Biochemist: The target is an RNA polymerase sigma-70 region 4 domain-containing protein.

Target sequence: MTYQEKMKWLGRYQAALSYQHMLEDEIEVLRSDAERVTTCMSGMPGRGGPNVDRLPRAVERIEKAQKKLAQQLDSCLETRMEVMHSIMALGDTAEQEVLRRRYVMGQSYTDIANAMGVVQRRVYQLHKAGVEKVELRS

Starting minibinder sequence: MNEHIESILELKRQMAELLEQFAEVIEEAKRKGMDIEEIGYVMYLYRQLQRDIDNVEDEEDLEDLLEEYEASLEELEKLVDKAQ

The predicted pose of the binder on its target:
Amino acid sequence: MTYQEKMKWLGRYQAALSYQHMLEDEIEVLRSDAERVTTCMSGMPGRGGPNVDRLPRAVERIEKAQKKLAQQLDSCLETRMEVMHSIMALGDTAEQEVLRRRYVMGQSYTDIANAMGVVQRRVYQLHKAGVEKVELRS
Amino acid sequence: MNEHIESILELKRQMAELLEQFAEVIEEAKRKGMDIEEIGYVMYLYRQLQRDIDNVEDEEDLEDLLEEYEASLEELEKLVDKAQ
């Protein structure tokens, strides 16, 4: 695998989290839209108008998005364990810590440098060495 | 000194252009209904690139990061172009 392919594989947990957050944001939007539909329907005396289907469809969209989110939470747990397993197999403790902070904790190079008490250039060097050495495990 | 500052500003300008290209890849991947893992990865890289633009101030580090992000974008663009 190329260096870029290894980084992508290591990034699977953070990628899964990014998609989880997108789904959470989508649910918030759908709930806000449903509240507007409810407000528009307030005080309506009749039925059978064009708006009669809007609330059931809004609820259906929310339920579908919630099901996707539940599935995504499982994916996040699975990818976290797989990524951590590959990182913990590295022999070098410093490379291991950089990759764990980058790909499991989602820290920037600046955050990692501060946490490890080294300059950012050293973090970058350790990251590169760790990614080159990592053996990806499914 | 002015040359060093201008180099950093130019590198960050290039990274900001790259950031816009990542945003376009995200939207294209969504339009094509690509795998959620692929969409999530591009979104993750977008966030990390923004953080690096904001926080990294060493010229050599920025050069290395720009090269790495450019290579990542190229690979992702190929994947999006193949998608149906």

Structural biologist: Every structure and binding outcome here comes from computation rather than experiment.

Biochemist: What happens with glutamate in place of the binder's Asp61, in helix 3?

Structural biologist: The modelled interaction gets weaker. Asp61 forms a salt bridge with the target's Arg121, whereas glutamate rests against Gln120. The binder's Leu65 also loses the target's Tyr124. The charge is unchanged, so the extra length may be the difficulty.

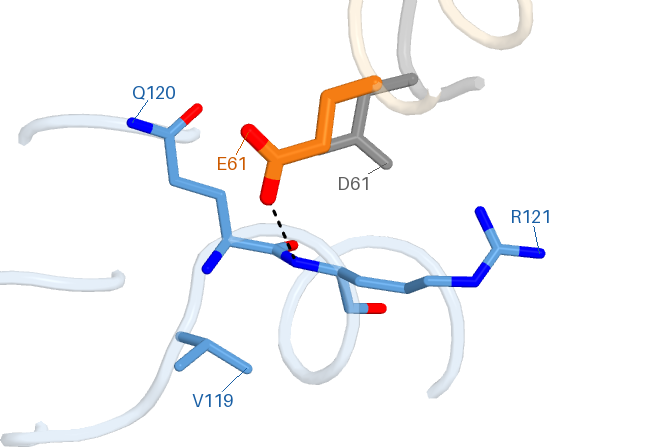
Glutamate (orange) in place of Asp61 (gray), with the target's Val119, Gln120 and Arg121 in blue. The close-ups each come from a single predicted structure, whose polar contacts are dashed; the discussion ignores those that don't recur across predictions.

Biochemist: And methionine in place of Tyr41, in helix 2?

Structural biologist: The predicted effect is negative. Both side chains lie against the target's Lys8 and Ala15, though the binder's Arg47 loses its hydrogen bond to the target's Ser18. A flexible chain may cover this patch less well than a flat ring.

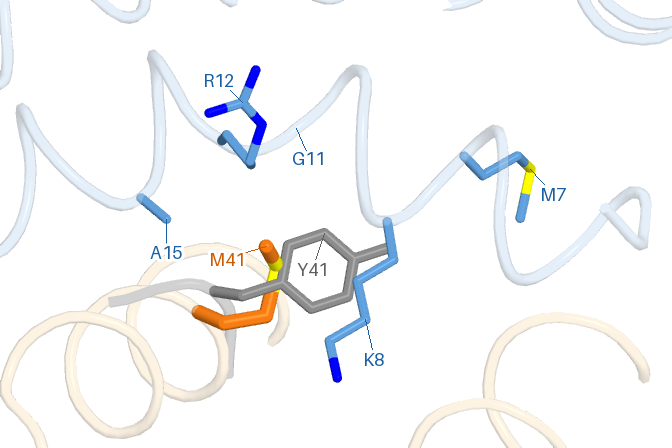
Methionine in place of Tyr41, near the target's Lys8 and Ala15.

Biochemist: How about arginine in place of Tyr44, on the same helix?

Structural biologist: That is computed to be strongly unfavorable. Tyr44 packs against the target's Gln14, but with arginine no reliable complex emerges, so I can't describe new contacts. Trading an aromatic surface for a flexible, charged chain probably disrupts the fit.

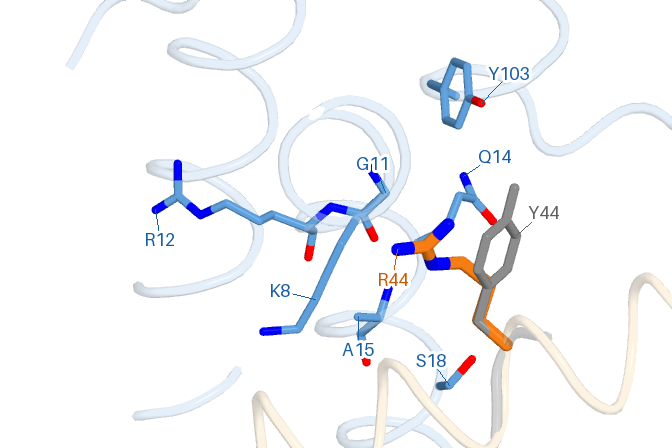
Arginine in place of Tyr44, overlaid on the earlier design's pose near the target's Gln14, Ala15 and Tyr103.

Biochemist: What does leucine in place of Ile36, also in helix 2, do?

Structural biologist: It weakens the modelled interaction. Either isomer meets the target's Tyr19. Elsewhere, the binder's Tyr41 and Glu68 pick up the target's Gly11 and Tyr109, respectively, while Asp61 loses its bridge to the target's Arg121. These mixed changes offer no clear cause.

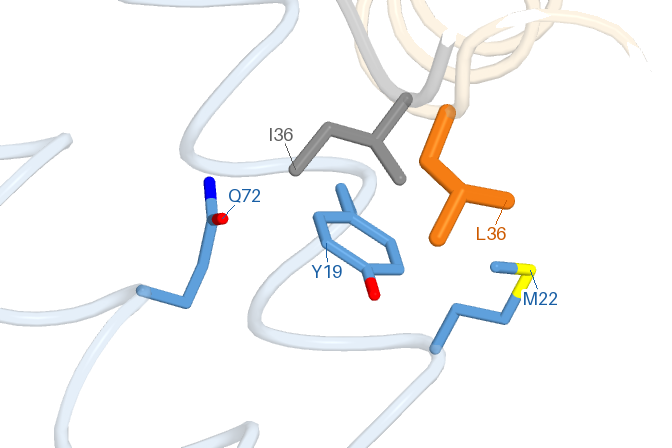
Leucine in place of Ile36, near the target's Tyr19 and Met22.

Biochemist: Suppose we have aspartate in place of Tyr41.

Structural biologist: The predicted effect is strongly negative, and the binder's position becomes uncertain. A short carboxylate presumably cannot reproduce the ring's packing on the target's Lys8 and Ala15, despite lysine's opposite charge. Methionine's milder penalty suggests that nonpolar bulk matters here.

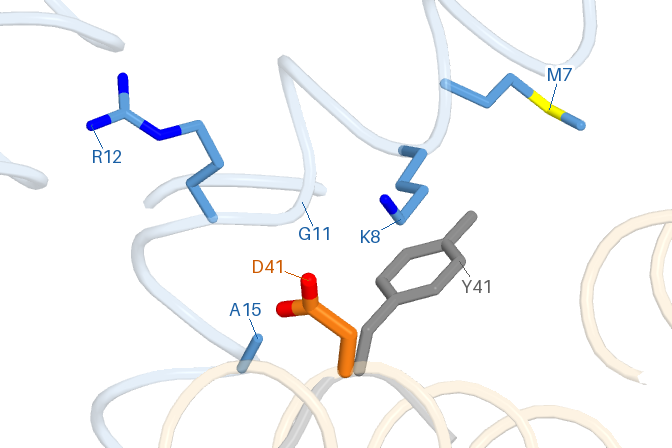
Aspartate in place of Tyr41, overlaid on the earlier design's pose near the target's Lys8 and Ala15.

Biochemist: And leucine in place of its neighbor Gly40?

Structural biologist: The modelled interaction gets much weaker. Glycine only grazes the target's Ala15 and Ser18, and the leucine variant cannot be placed with confidence. The helices probably approach too closely here to admit a bulky side chain.

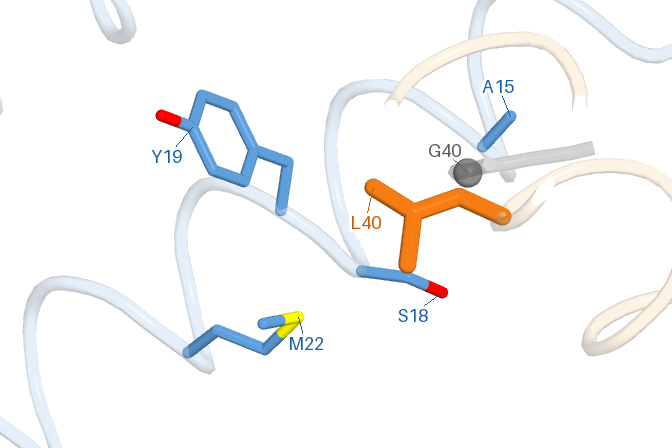
Leucine in place of Gly40, near the target's Ala15 and Ser18.

Biochemist: What about aspartate in place of Glu37, in helix 2?

Structural biologist: The prediction hardly moves, so the starting sequence remains the best design so far. Glutamate's salt bridge with the target's Arg12 gives way to a faint touch on Ala15. The binder's Arg47 loses its hydrogen bond to the target's Ser18, while Asp61 and Glu75 gain packing on the target's Arg121 and Gln4, respectively. The Arg12 bridge seems dispensable.

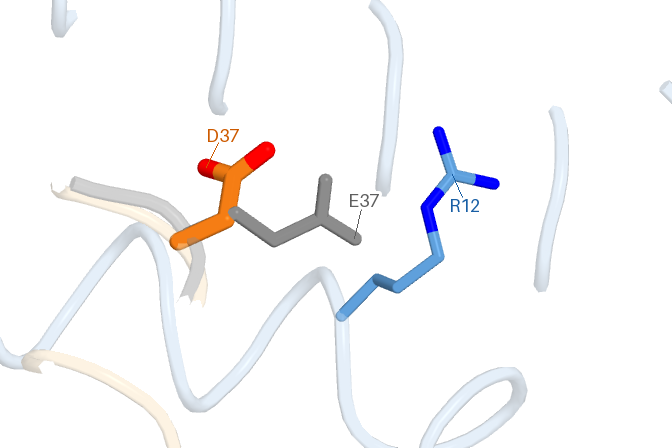
Aspartate in place of Glu37, near the target's Arg12.

Biochemist: How does methionine in place of Gln48, further along that helix, fare?

Structural biologist: The predicted effect is positive, and this variant becomes the best design so far. Glutamine merely brushes the target's Arg102 and the loop from Gly106 to Ser108. Methionine settles against Arg102 and Gly106, although the binder's Leu65 loses the target's Tyr124. A pliable nonpolar chain may nestle here without the cost of stripping water from an amide.

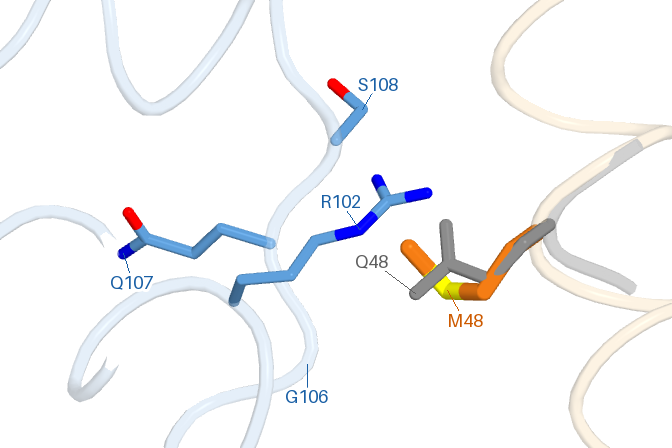
Methionine in place of Gln48, near the target's Arg102, Gly106, Gln107 and Ser108.

Biochemist: With Met48 kept, what about phenylalanine in place of Ile36?

Structural biologist: It is computed to be unfavorable. The ring meets the target's Tyr19 just as isoleucine does, so the contacts don't explain the decline.

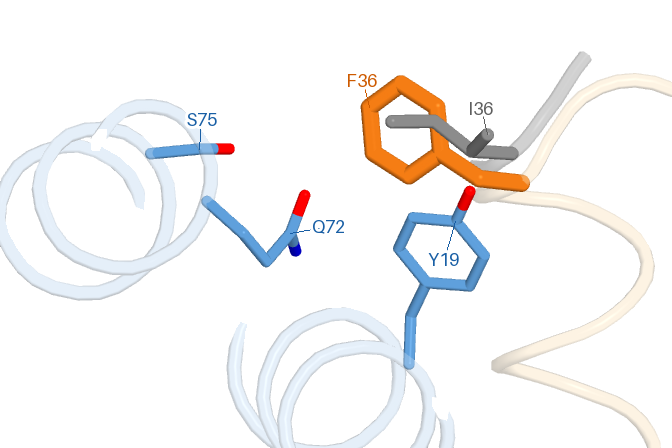
Phenylalanine in place of Ile36, near the target's Tyr19 and Gln72.

Biochemist: And threonine in place of Tyr44?

Structural biologist: The modelled interaction gets far weaker, with no dependable arrangement of the two proteins. Threonine is probably too short to cover the target's Gln14. Since long arginine also fares badly, the ring itself may be what counts.

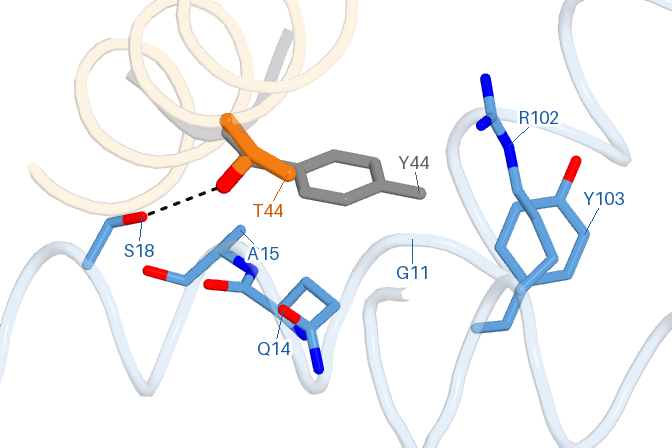
Threonine in place of Tyr44, near the target's Gln14, Ala15 and Tyr103.

Biochemist: What comes of tyrosine in place of Ile36?

Structural biologist: Its predicted effect is negative. Tyrosine keeps the target's Tyr19 and reaches Gln72 as well, but the binder's Met43 loses the target's Ser18, and Asp61 loses its bridge to the target's Arg121. The added reach may come at the expense of fit elsewhere.

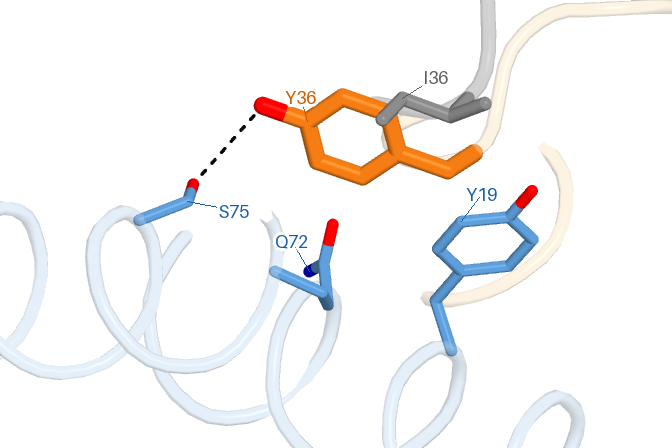
Tyrosine in place of Ile36, near the target's Tyr19 and Gln72.

Biochemist: How about serine in place of Met43, in helix 2?

Structural biologist: That replacement is computed to be unfavorable. Methionine lies against the target's Ser18 and Met22, which serine scarcely reaches, and the binder's Val56 loses the target's Gln120. The small polar group likely leaves a greasy patch uncovered.

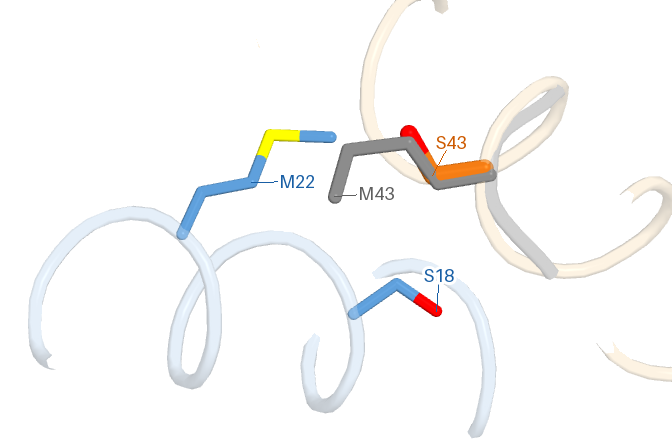
Serine in place of Met43, near the target's Ser18 and Met22.

Biochemist: And phenylalanine in place of Glu75, in helix 3?

Structural biologist: The modelled interaction gets much stronger, making this the best design so far. Glutamate packs only on the target's Gln4, while phenylalanine spreads across Gln4, Glu5 and Lys8. The ring plausibly covers the nonpolar stems of these polar side chains, and it removes a negative charge near Glu5.

Other contacts shift too. The binder's Tyr41 gains the target's Met7, and the binder's Asp52 and Glu68 both gain packing on the target's Tyr109. Meanwhile, the binder's Val56, Asp61 and Glu68 lose their respective contacts with the target's Gln120, Arg121 and Met7.

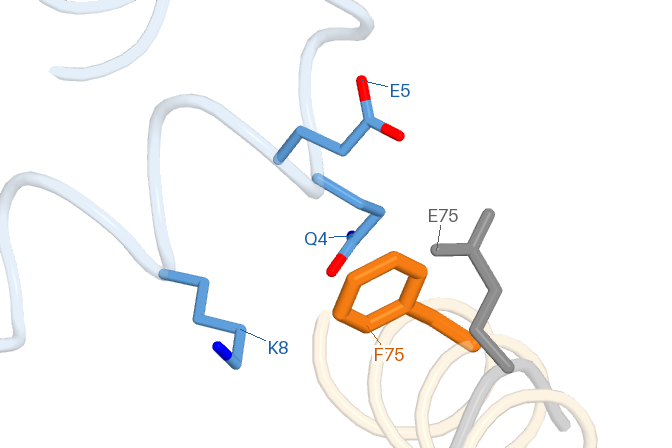
Phenylalanine in place of Glu75, near the target's Gln4, Glu5 and Lys8.

Biochemist: Carrying Met48 and Phe75 forward, what about aspartate in place of Ala71, in helix 3?

Structural biologist: The computed effect is about neutral. Both residues only skim the target's Gln4, so this position probably lies at the interface's edge, where a charge can stay in water.

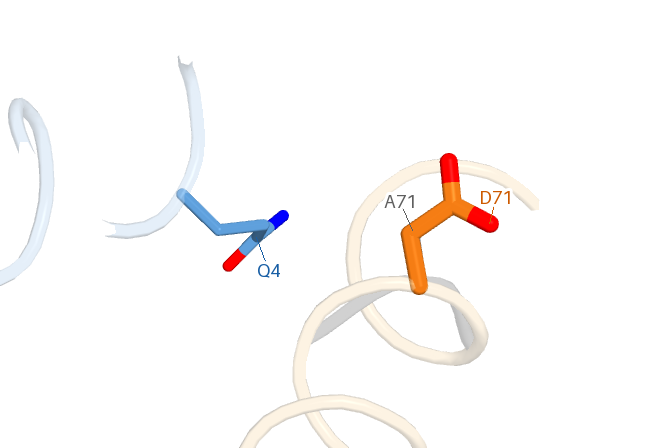
Aspartate in place of Ala71, near the target's Gln4.

Biochemist: And lysine in place of Arg51, in helix 2?

Structural biologist: The modelled interaction stays much the same. Lysine preserves arginine's hydrogen bond to the backbone of the target's Gly106, so either long, positively charged donor appears to serve.

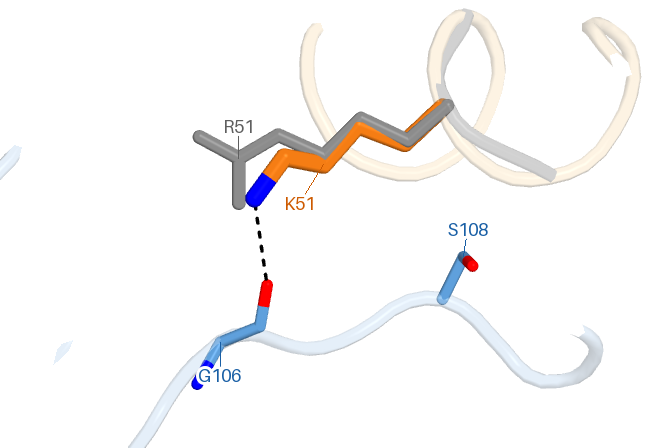
Lysine in place of Arg51, near the target's Gly106 and Ser108.

Biochemist: What does proline in place of Ile36 do?

Structural biologist: It makes little predicted difference, and isoleucine stays. Proline still meets the target's Tyr19. The binder's Glu37 gains packing and a salt bridge with the target's Arg12, Tyr41 trades the target's Ala15 for Gly11, and Met48 loses the target's Arg102 and Gly106. Proline and isoleucine both hold their bulk near the backbone, which may suit this spot better than leucine or an aromatic ring.

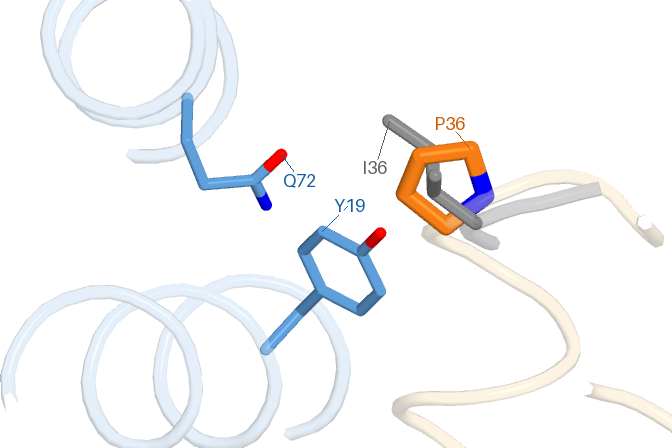
Proline in place of Ile36, near the target's Tyr19 and Gln72.

Biochemist: How does threonine in place of Asp64, in helix 3, turn out?

Structural biologist: The prediction is essentially unchanged. Threonine keeps aspartate's packing on the target's Tyr124 but gives up the salt bridge with Arg121, which suggests that this bridge adds little.

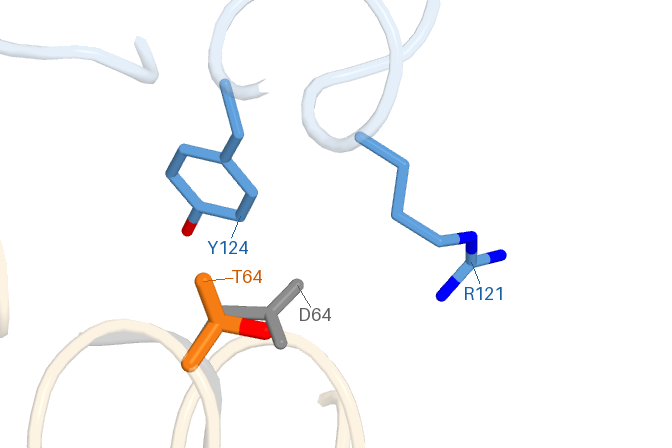
Threonine in place of Asp64, near the target's Arg121 and Tyr124.

Biochemist: And aspartate in place of Glu68, on the same helix?

Structural biologist: The modelled interaction gets weaker. Glutamate forms a salt bridge with the target's Arg102 and both packs against and hydrogen bonds to Tyr109. Aspartate, apparently too short for either, just grazes Tyr124. The binder's Asp52 also loses its bridge to the target's Arg102. The binder's Glu37 gains one to the target's Arg12, while Tyr41 and Met48 shift from the target's Ala15 and Gly106 to Gly11 and Ser108, respectively.

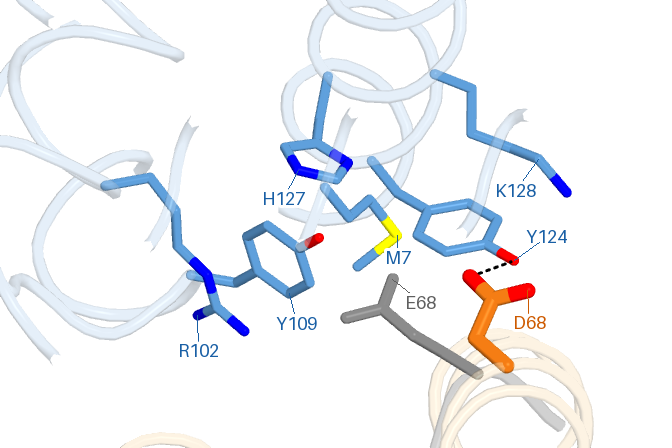
Aspartate in place of Glu68, near the target's Arg102, Tyr109 and Tyr124.

Biochemist: Which design comes out best overall?

Structural biologist: The one with methionine in place of Gln48 and phenylalanine in place of Glu75. Its modelled interaction is much stronger than the starting design's, and its interface is predicted with confidence.

Final sequence: MNEHIESILELKRQMAELLEQFAEVIEEAKRKGMDIEEIGYVMYLYRMLQRDIDNVEDEEDLEDLLEEYEASLEFLEKLVDKAQ

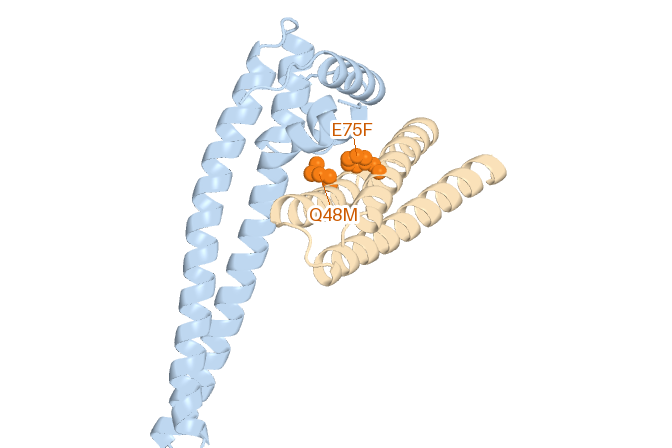
The final complex, with the target pale blue, the binder pale orange, and Met48 and Phe75 as orange spheres.

Biochemist: So what does this target want from a binder?

Structural biologist: The predictions favor broad packing, even against polar target residues. On the binder's helix 2, that means tyrosines at 41 and 44 against the target's Lys8, Ala15 and Gln14, methionine at 43 against Ser18 and Met22, and methionine at 48 against Arg102 and Gly106. Glycine at binder position 40 seems to allow a close approach, and isoleucine or proline suits 36. On helix 3, they favor phenylalanine at 75 across the target's Gln4, Glu5 and Lys8, and glutamate at 68, long enough to reach Arg102 and Tyr109.

Binder positions 37, 51, 64 and 71 tolerate the replacements tried, so not every salt bridge looks essential. The predictions argue against glutamate at 61, aspartate at 68, serine at 43, and leucine or aromatics at 36. Above all, they warn against bulk at 40 and against giving up either tyrosine ring for a charged or small polar side chain.